A histidine sits in the short tail that follows the last helix of our target, offering a ring to pack against and nitrogens for hydrogen bonds. The target is gamma carboxymuconolactone decarboxylase from Bradyrhizobium retamae, possibly just one domain of it, and the binder is a nanobody.

Here is the target: MADSDLFERGLKKRRQVLGEKYVDANLAGSDDFMMTFQRAVTELAWGYAWSRPGLDQKTRSLLTLGILGGLGRFQELGIYINAALASGATVDEIKEALVQITVYCGTPAGRQAFLAAHDALKSHTD

And here is the starting nanobody: DVQLVESGGGLVQAGGSLRVSCAASGRTKRILTSGWFRQAPGKEREFVAAIKRLDDSTYYADSVKGRFTISRDSAKNTVYLQMNSLKPEDTAVYYCAAIIYNFGVKLSNAEDWNYWGQGTQVTVSS

Predicted starting complex, target first:
Amino acid sequence: MADSDLFERGLKKRRQVLGEKYVDANLAGSDDFMMTFQRAVTELAWGYAWSRPGLDQKTRSLLTLGILGGLGRFQELGIYINAALASGATVDEIKEALVQITVYCGTPAGRQAFLAAHDALKSHTD
Amino acid sequence: DVQLVESGGGLVQAGGSLRVSCAASGRTKRILTSGWFRQAPGKEREFVAAIKRLDDSTYYADSVKGRFTISRDSAKNTVYLQMNSLKPEDTAVYYCAAIIYNFGVKLSNAEDWNYWGQGTQVTVSS
């Protein structure tokens, strides 16, 4: 089945970028209704877009921060801070993406992007 | 991608002090959190202390609070653990460890730490 190859590639990439623990918890916490979403994101984002060779993973992750910041998707931006780190970005490089958001999407969006990133960089569960 | 090397272990009398050091090399700008674990004979590795790069916030296991101080020198890429008022139960191999992302991290959980040193022996005689 064509979706099994795309799904398998997508799941591998998703785990690589977001971390096995986080991804497996998300999948384990999903009922049949939510699995429709989980399959779509695993295949389309991770199997297709993130698996393309034309842009290295670090650069793609920083681009993704810019997109999320510009759309005002600050909760998702916080998640993708960890994706950028796992993709090899430094905190300094992440700050450069946030600066870009601030200039091209406005200081209110920039403020929220910085706050979301700051929270993600400081957080832990104990 | 990151290498950690501990030094400064040794034999010390109860009530004494000792400082252990952890030198980091490689892609050290990716490190978000540095810390120390210890392992006594016949026991599991246990969390001792952590320091976050972003703001130098520090975290300690209850058993060492008030006696141990973690610090870092960014110019030398080195993290220190100052151990005061040492007790025989502090005898262990002390391991330096590092985290490169905060997603889903529990500091006390050794499996959430990405890089480890080889360890340095600290022996506290009564």

We number straight along each chain, without an antibody numbering scheme. Every structure and binding effect here is a computed estimate that experiments would have to confirm.

At the start, the nanobody's CDR1 lies by target Leu85, Gly88 and Thr90. CDR2 meets Lys122 and that histidine, His124, while CDR3 reaches from Tyr22 and Asn82 to the tail. Each trial mutates the best design so far, the incumbent, and is compared with it.

## Trial 1: F103Y

We begin in CDR3, where Phe103 packs against target Tyr22, Ile79 and Asn82. F103Y adds a hydroxyl to its ring, and predicted affinity is lower. The model cannot place this variant reliably, so we can only infer that the spot suits a ring without a polar tip.

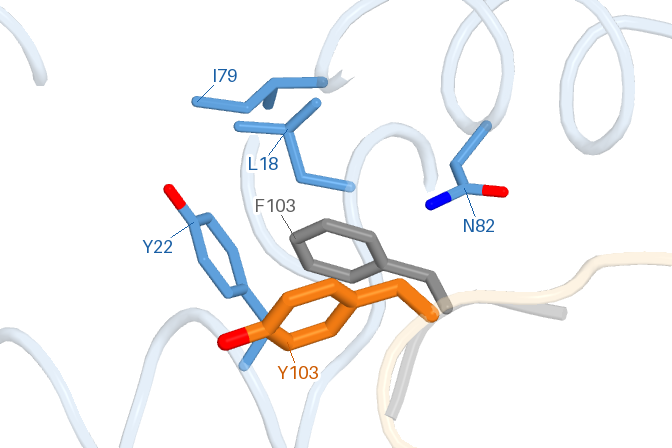
F103Y is shown with target Leu18, Tyr22, Ile79 and Asn82, with the old side chain gray, the new one orange and the target's residues blue. Here and below, any dashes link polar atoms that lie close in one sampled model; only those that persist from model to model count as bonds in the text.

## Trial 2: F103E

F103E swaps that same ring, with its three target neighbors, for a carboxylate. The design comes out behind in the prediction, with no dependable structure. A charge is probably a poor substitute for a broad nonpolar face beside Tyr22.

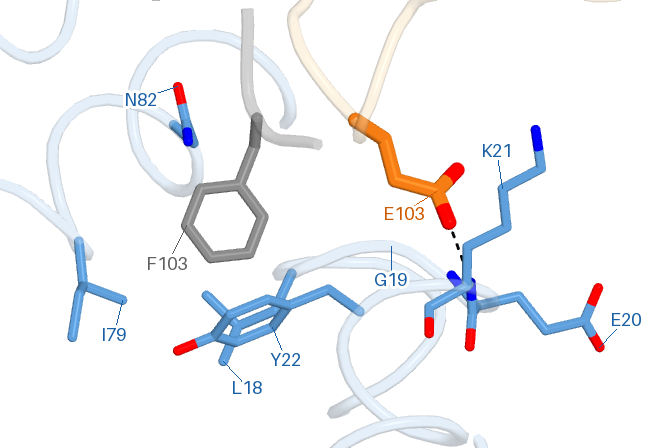
F103E is shown near target Leu18, Lys21, Tyr22, Ile79 and Asn82.

## Trial 3: K106N

Lys106 in CDR3 rests against target Asp126, and K106N makes it shorter and neutral. Predicted affinity drops. The new arrangement is uncertain, but a long, positive side chain plausibly suits the acidic end of the tail.

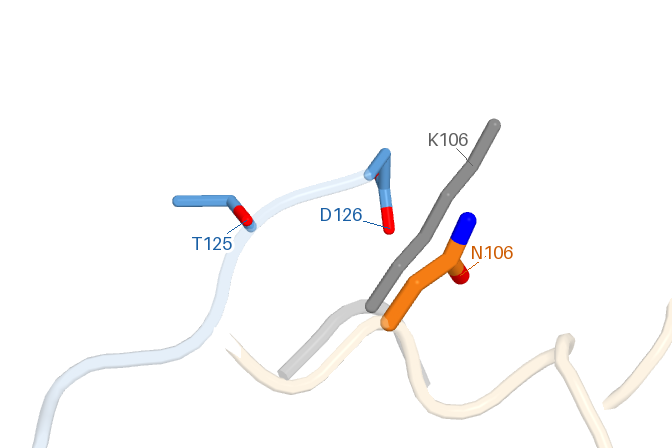
K106N is shown beside target Thr125 and Asp126.

## Trial 4: R30S

Over in CDR1, Arg30 hydrogen bonds to the backbone of target Leu85 and lies against Gly88. With R30S, the prediction puts the design behind. No clear binding mode emerges; serine may be too small to cover this turn.

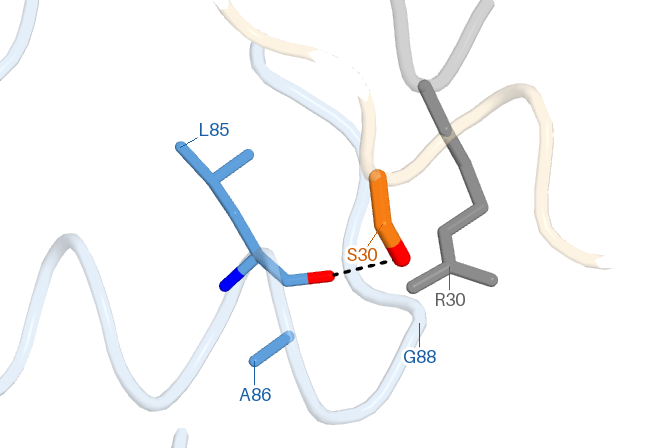
R30S is shown with target Leu85, Ala86 and Gly88.

## Trial 5: I100K

I100K puts a charge on CDR3 where Ile100 only grazes target Leu85. Predicted affinity is lower, and the placement is unresolved. So slight a contact explains little, though isoleucine might support the loop's own shape.

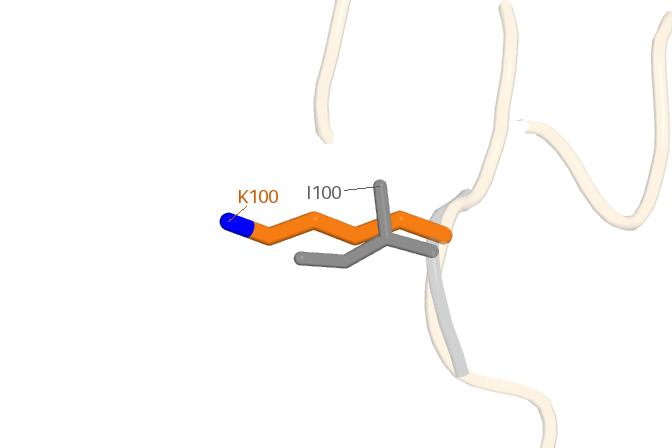
I100K is shown with no target residue close enough to draw.

## Trial 6: D55A, F103S and S108D

Now three mutations arrive together. D55A removes a CDR2 salt bridge to target Lys122, F103S removes the ring beside Tyr22, and S108D replaces a CDR3 serine that hydrogen bonds to Asp126. The design comes out far behind in the prediction and has no trustworthy structure. A lost charge pair, lost packing and two adjacent acids could each hurt, and we cannot separate them.

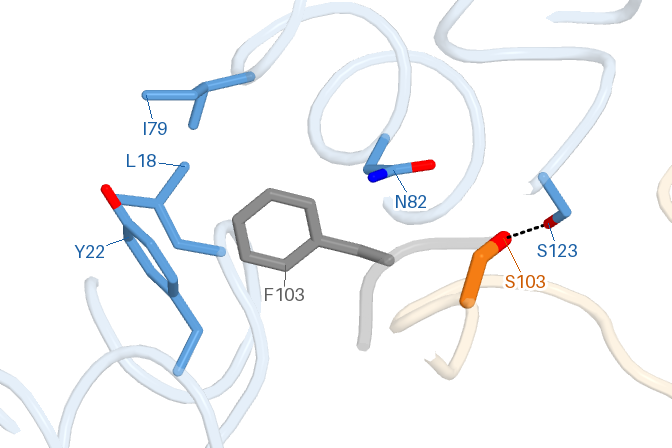
F103S is shown among target Leu18, Tyr22, Ile79, Asn82 and Ser123.

## Trial 7: K29N, L54Y and N102Q

K29N shortens a CDR1 lysine lying on target Thr90. L54Y enlarges a CDR2 leucine set against His118 and Lys122, and N102Q lengthens a CDR3 asparagine that brushes Asn82 and the stretch from Ala120 to Ser123. Predicted affinity is much lower. Crowding near the helix end is conceivable, but with an uncertain structure and three changes, none can be singled out.

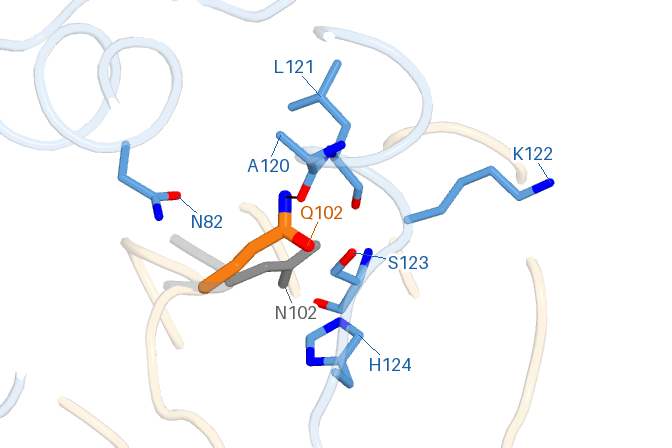
N102Q is shown with target Asn82 and the stretch from Ala120 to His124.

## Trial 8: R30H

We return to Arg30, with its hydrogen bond to target Leu85 and its contact with Gly88. R30H comes out ahead in the prediction and becomes the incumbent.

His30 gives up that bond and packs against both Gly88 and Thr90. Elsewhere, binder Asp55 gains packing on Lys122, while Val105 loses contact with His124. Taken with the serine result, this suggests that covering the turn matters more than keeping the charge.

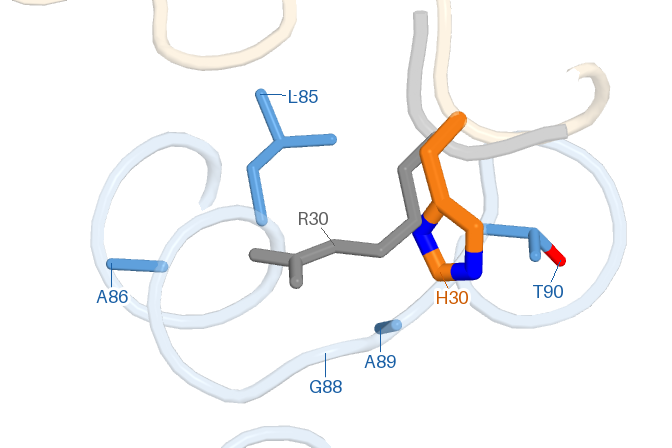
R30H is shown beside target Leu85, Gly88, Ala89 and Thr90.

## Trial 9: K52T

In the incumbent, CDR2's Lys52 hydrogen bonds to the backbone of target Lys122 and Ser123 and also to His124, while packing against Lys122 and His124. K52T substitutes a short, branched side chain, and predicted affinity falls steeply. The model offers no firm placement, but threonine probably cannot span the gap.

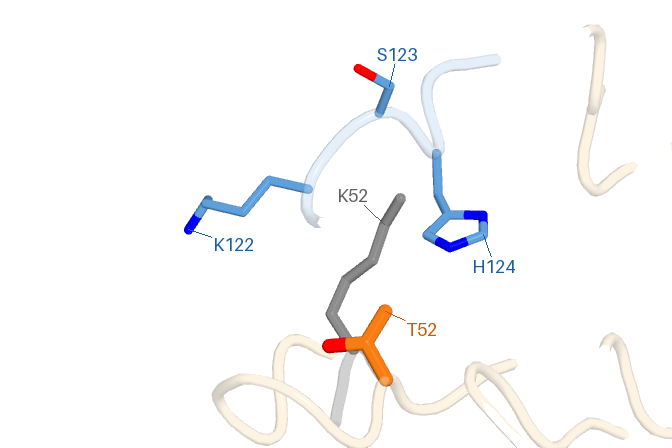
K52T is shown facing target Lys122, Ser123 and His124.

## Trial 10: K52F

K52F replaces the same lysine with a ring that can make none of those hydrogen bonds. Predicted affinity is higher, so the mutation joins R30H in the incumbent.

Phe52 keeps the packing on target Lys122 and His124. Binder Ser57 gains a hydrogen bond to Lys122, and Leu107 now packs on Asp126. The likely lesson is that this position needs reach and contact surface, which phenylalanine supplies and threonine lacks.

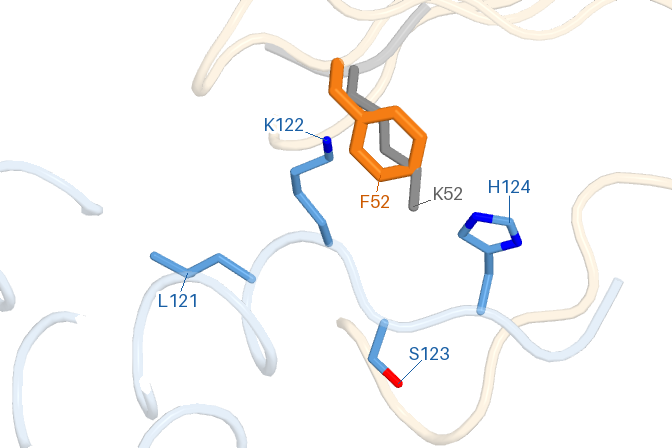
K52F is shown with target Leu121, Lys122, Ser123 and His124.

## Trial 11: Y101N

Tyr101 in CDR3 now lies against target Leu85 and Ala86, and Y101N trades it for a small amide. Predicted affinity is essentially unchanged, and the incumbent stays.

Asn101 only skims Asn82 and Ala86. Its neighbor Asn102 loses a hydrogen bond to target Asn82 and gains one to the backbone of Leu121. Either the ring contributes little or the rearrangement makes up for it.

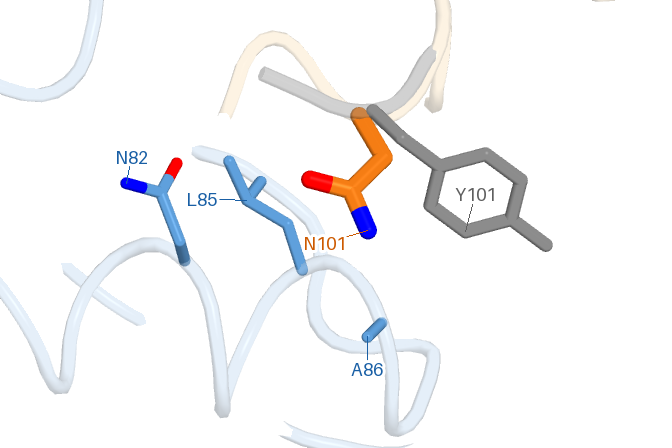
Y101N is shown near target Asn82, Leu85 and Ala86.

## Trial 12: D55Y

Binder Asp55 both packs against target Lys122 and forms a salt bridge with it. D55Y, a bulky and neutral replacement, comes out far behind in the prediction. We have no reliable structure, but the lost charge pair is a likely cause, perhaps worsened by crowding.

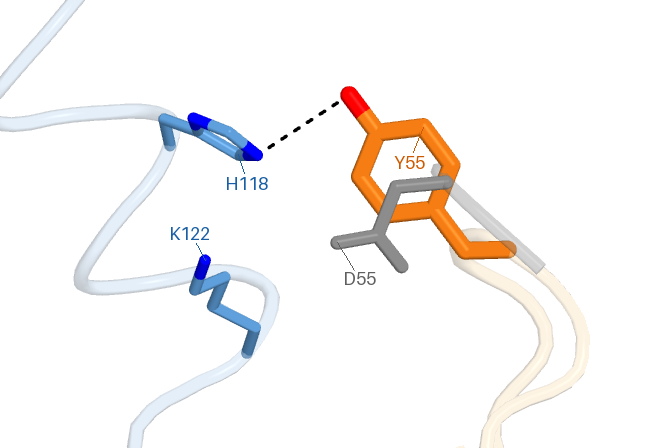
D55Y is shown beside target His118 and Lys122.

## Trial 13: Y59I, Y101N and A110P

Y59I changes a CDR2 tyrosine resting on target His124. Y101N again removes the ring from Leu85 and Ala86, and A110P alters a CDR3 residue with no lasting target contact. Together they come out ahead in the prediction, and all three are carried forward.

Ile59 still packs on His124, Pro110 makes no steady contact, and Asn101 and Asn102 rearrange as before. Binder Phe103 loses a contact with Gly19, and Leu107 its packing on Asp126. These contacts do not explain the gain. Since Y101N alone is neutral, it probably involves Ile59, a loop stiffened by proline, or the combination.

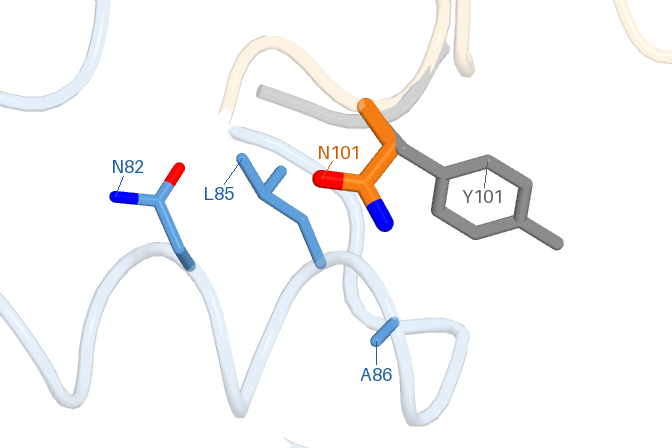
Y101N is shown with target Asn82, Leu85 and Ala86.

## Trial 14: I100T, F103Y and N114Q

I100T changes the isoleucine grazing target Leu85, and F103Y the ring now set against Leu18, Tyr22 and Asn82. N114Q alters a CDR3 residue with no steady target contact. Predicted affinity is far lower.

Thr100 still grazes Leu85, and Gln114 stays clear. Tyr103 leaves Leu18 and forms a backbone hydrogen bond with Ser123. Binder Lys106 and Leu107 gain tail contacts, but Ile59 loses His124, and Asn102 loses its bonds to the backbone of Ala120 and Ser123. The loop appears to shift unfavorably, though no single mutation can be blamed.

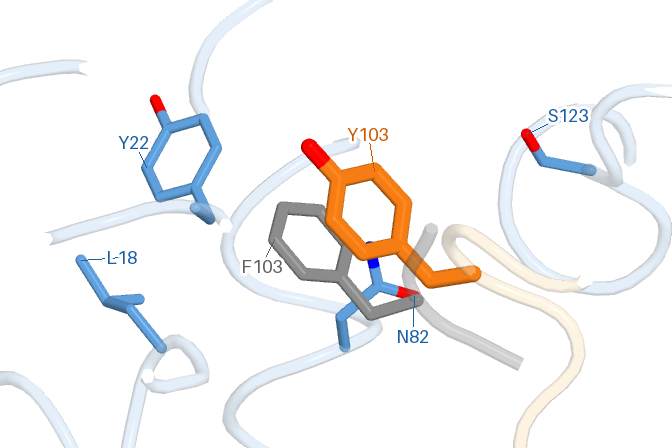
F103Y is shown among target Leu18, Tyr22, Asn82 and Ser123.

## Trial 15: F103Y

Here F103Y is made alone, again replacing the ring that touches target Leu18, Tyr22 and Asn82. The prediction places it behind the incumbent.

Tyr103 hydrogen bonds to the backbone of Val17 and packs on Leu18, Gly19, Asn82 and Ala86, but loses Tyr22. Binder Asn102 also loses its bonds to Ser123. Accommodating the hydroxyl seems to cost neighboring contacts. The deeper drop in trial 14 suggests that its other mutations add to the harm.

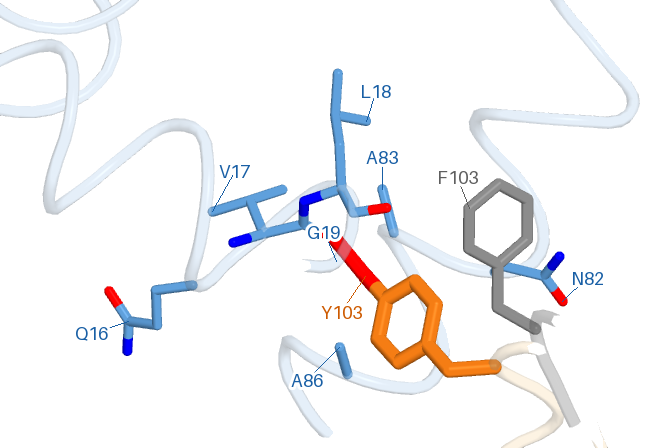
F103Y is shown with target Val17, Leu18, Gly19, Asn82 and Ala86.

## The resulting design

The overall best comes from trial 13 and carries R30H, K52F, Y59I, Y101N and A110P. Its predicted affinity is far higher than the starting nanobody's, and its interface is modelled with confidence.

Its sequence is: DVQLVESGGGLVQAGGSLRVSCAASGRTKHILTSGWFRQAPGKEREFVAAIFRLDDSTIYADSVKGRFTISRDSAKNTVYLQMNSLKPEDTAVYYCAAIINNFGVKLSNPEDWNYWGQGTQVTVSS

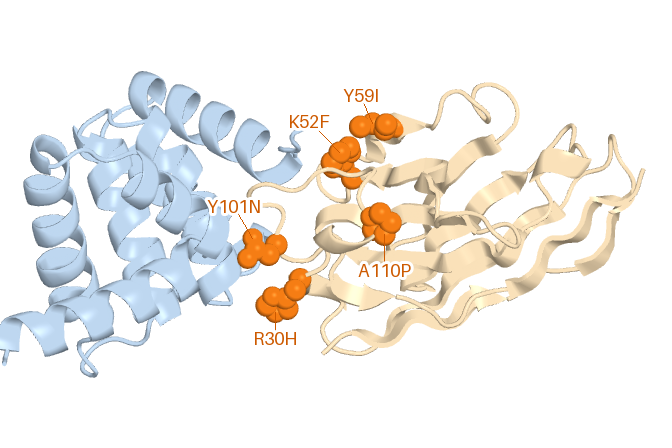
The whole final complex is shown with the target pale blue, the binder pale orange and the side chains that differ from the start as orange spheres.

So what does this target want? Around its Lys122 and His124, the predictions favor a large packing side chain at binder position 52, best phenylalanine among those tried, with Asp55 supplying the opposite charge. Leu54, Ser57 and Ile59 complete that patch. On the turn at target Gly88 and Thr90, they favor histidine at position 30, with Leu32 nearby on Leu85.

In CDR3, they favor phenylalanine at 103 against target Leu18, Tyr22 and Asn82, and lysine at 106 beside Asp126. Asn102 hydrogen bonds to the helix end, and Val105, Leu107 and Ser108 hold the tail, largely through their backbones. Position 101 can do without its ring.

The predictions argue against very small side chains at 30 and 52, tyrosine at 55, lysine at 100 and asparagine at 106. They also disfavor a polar group at 103, even one added hydroxyl.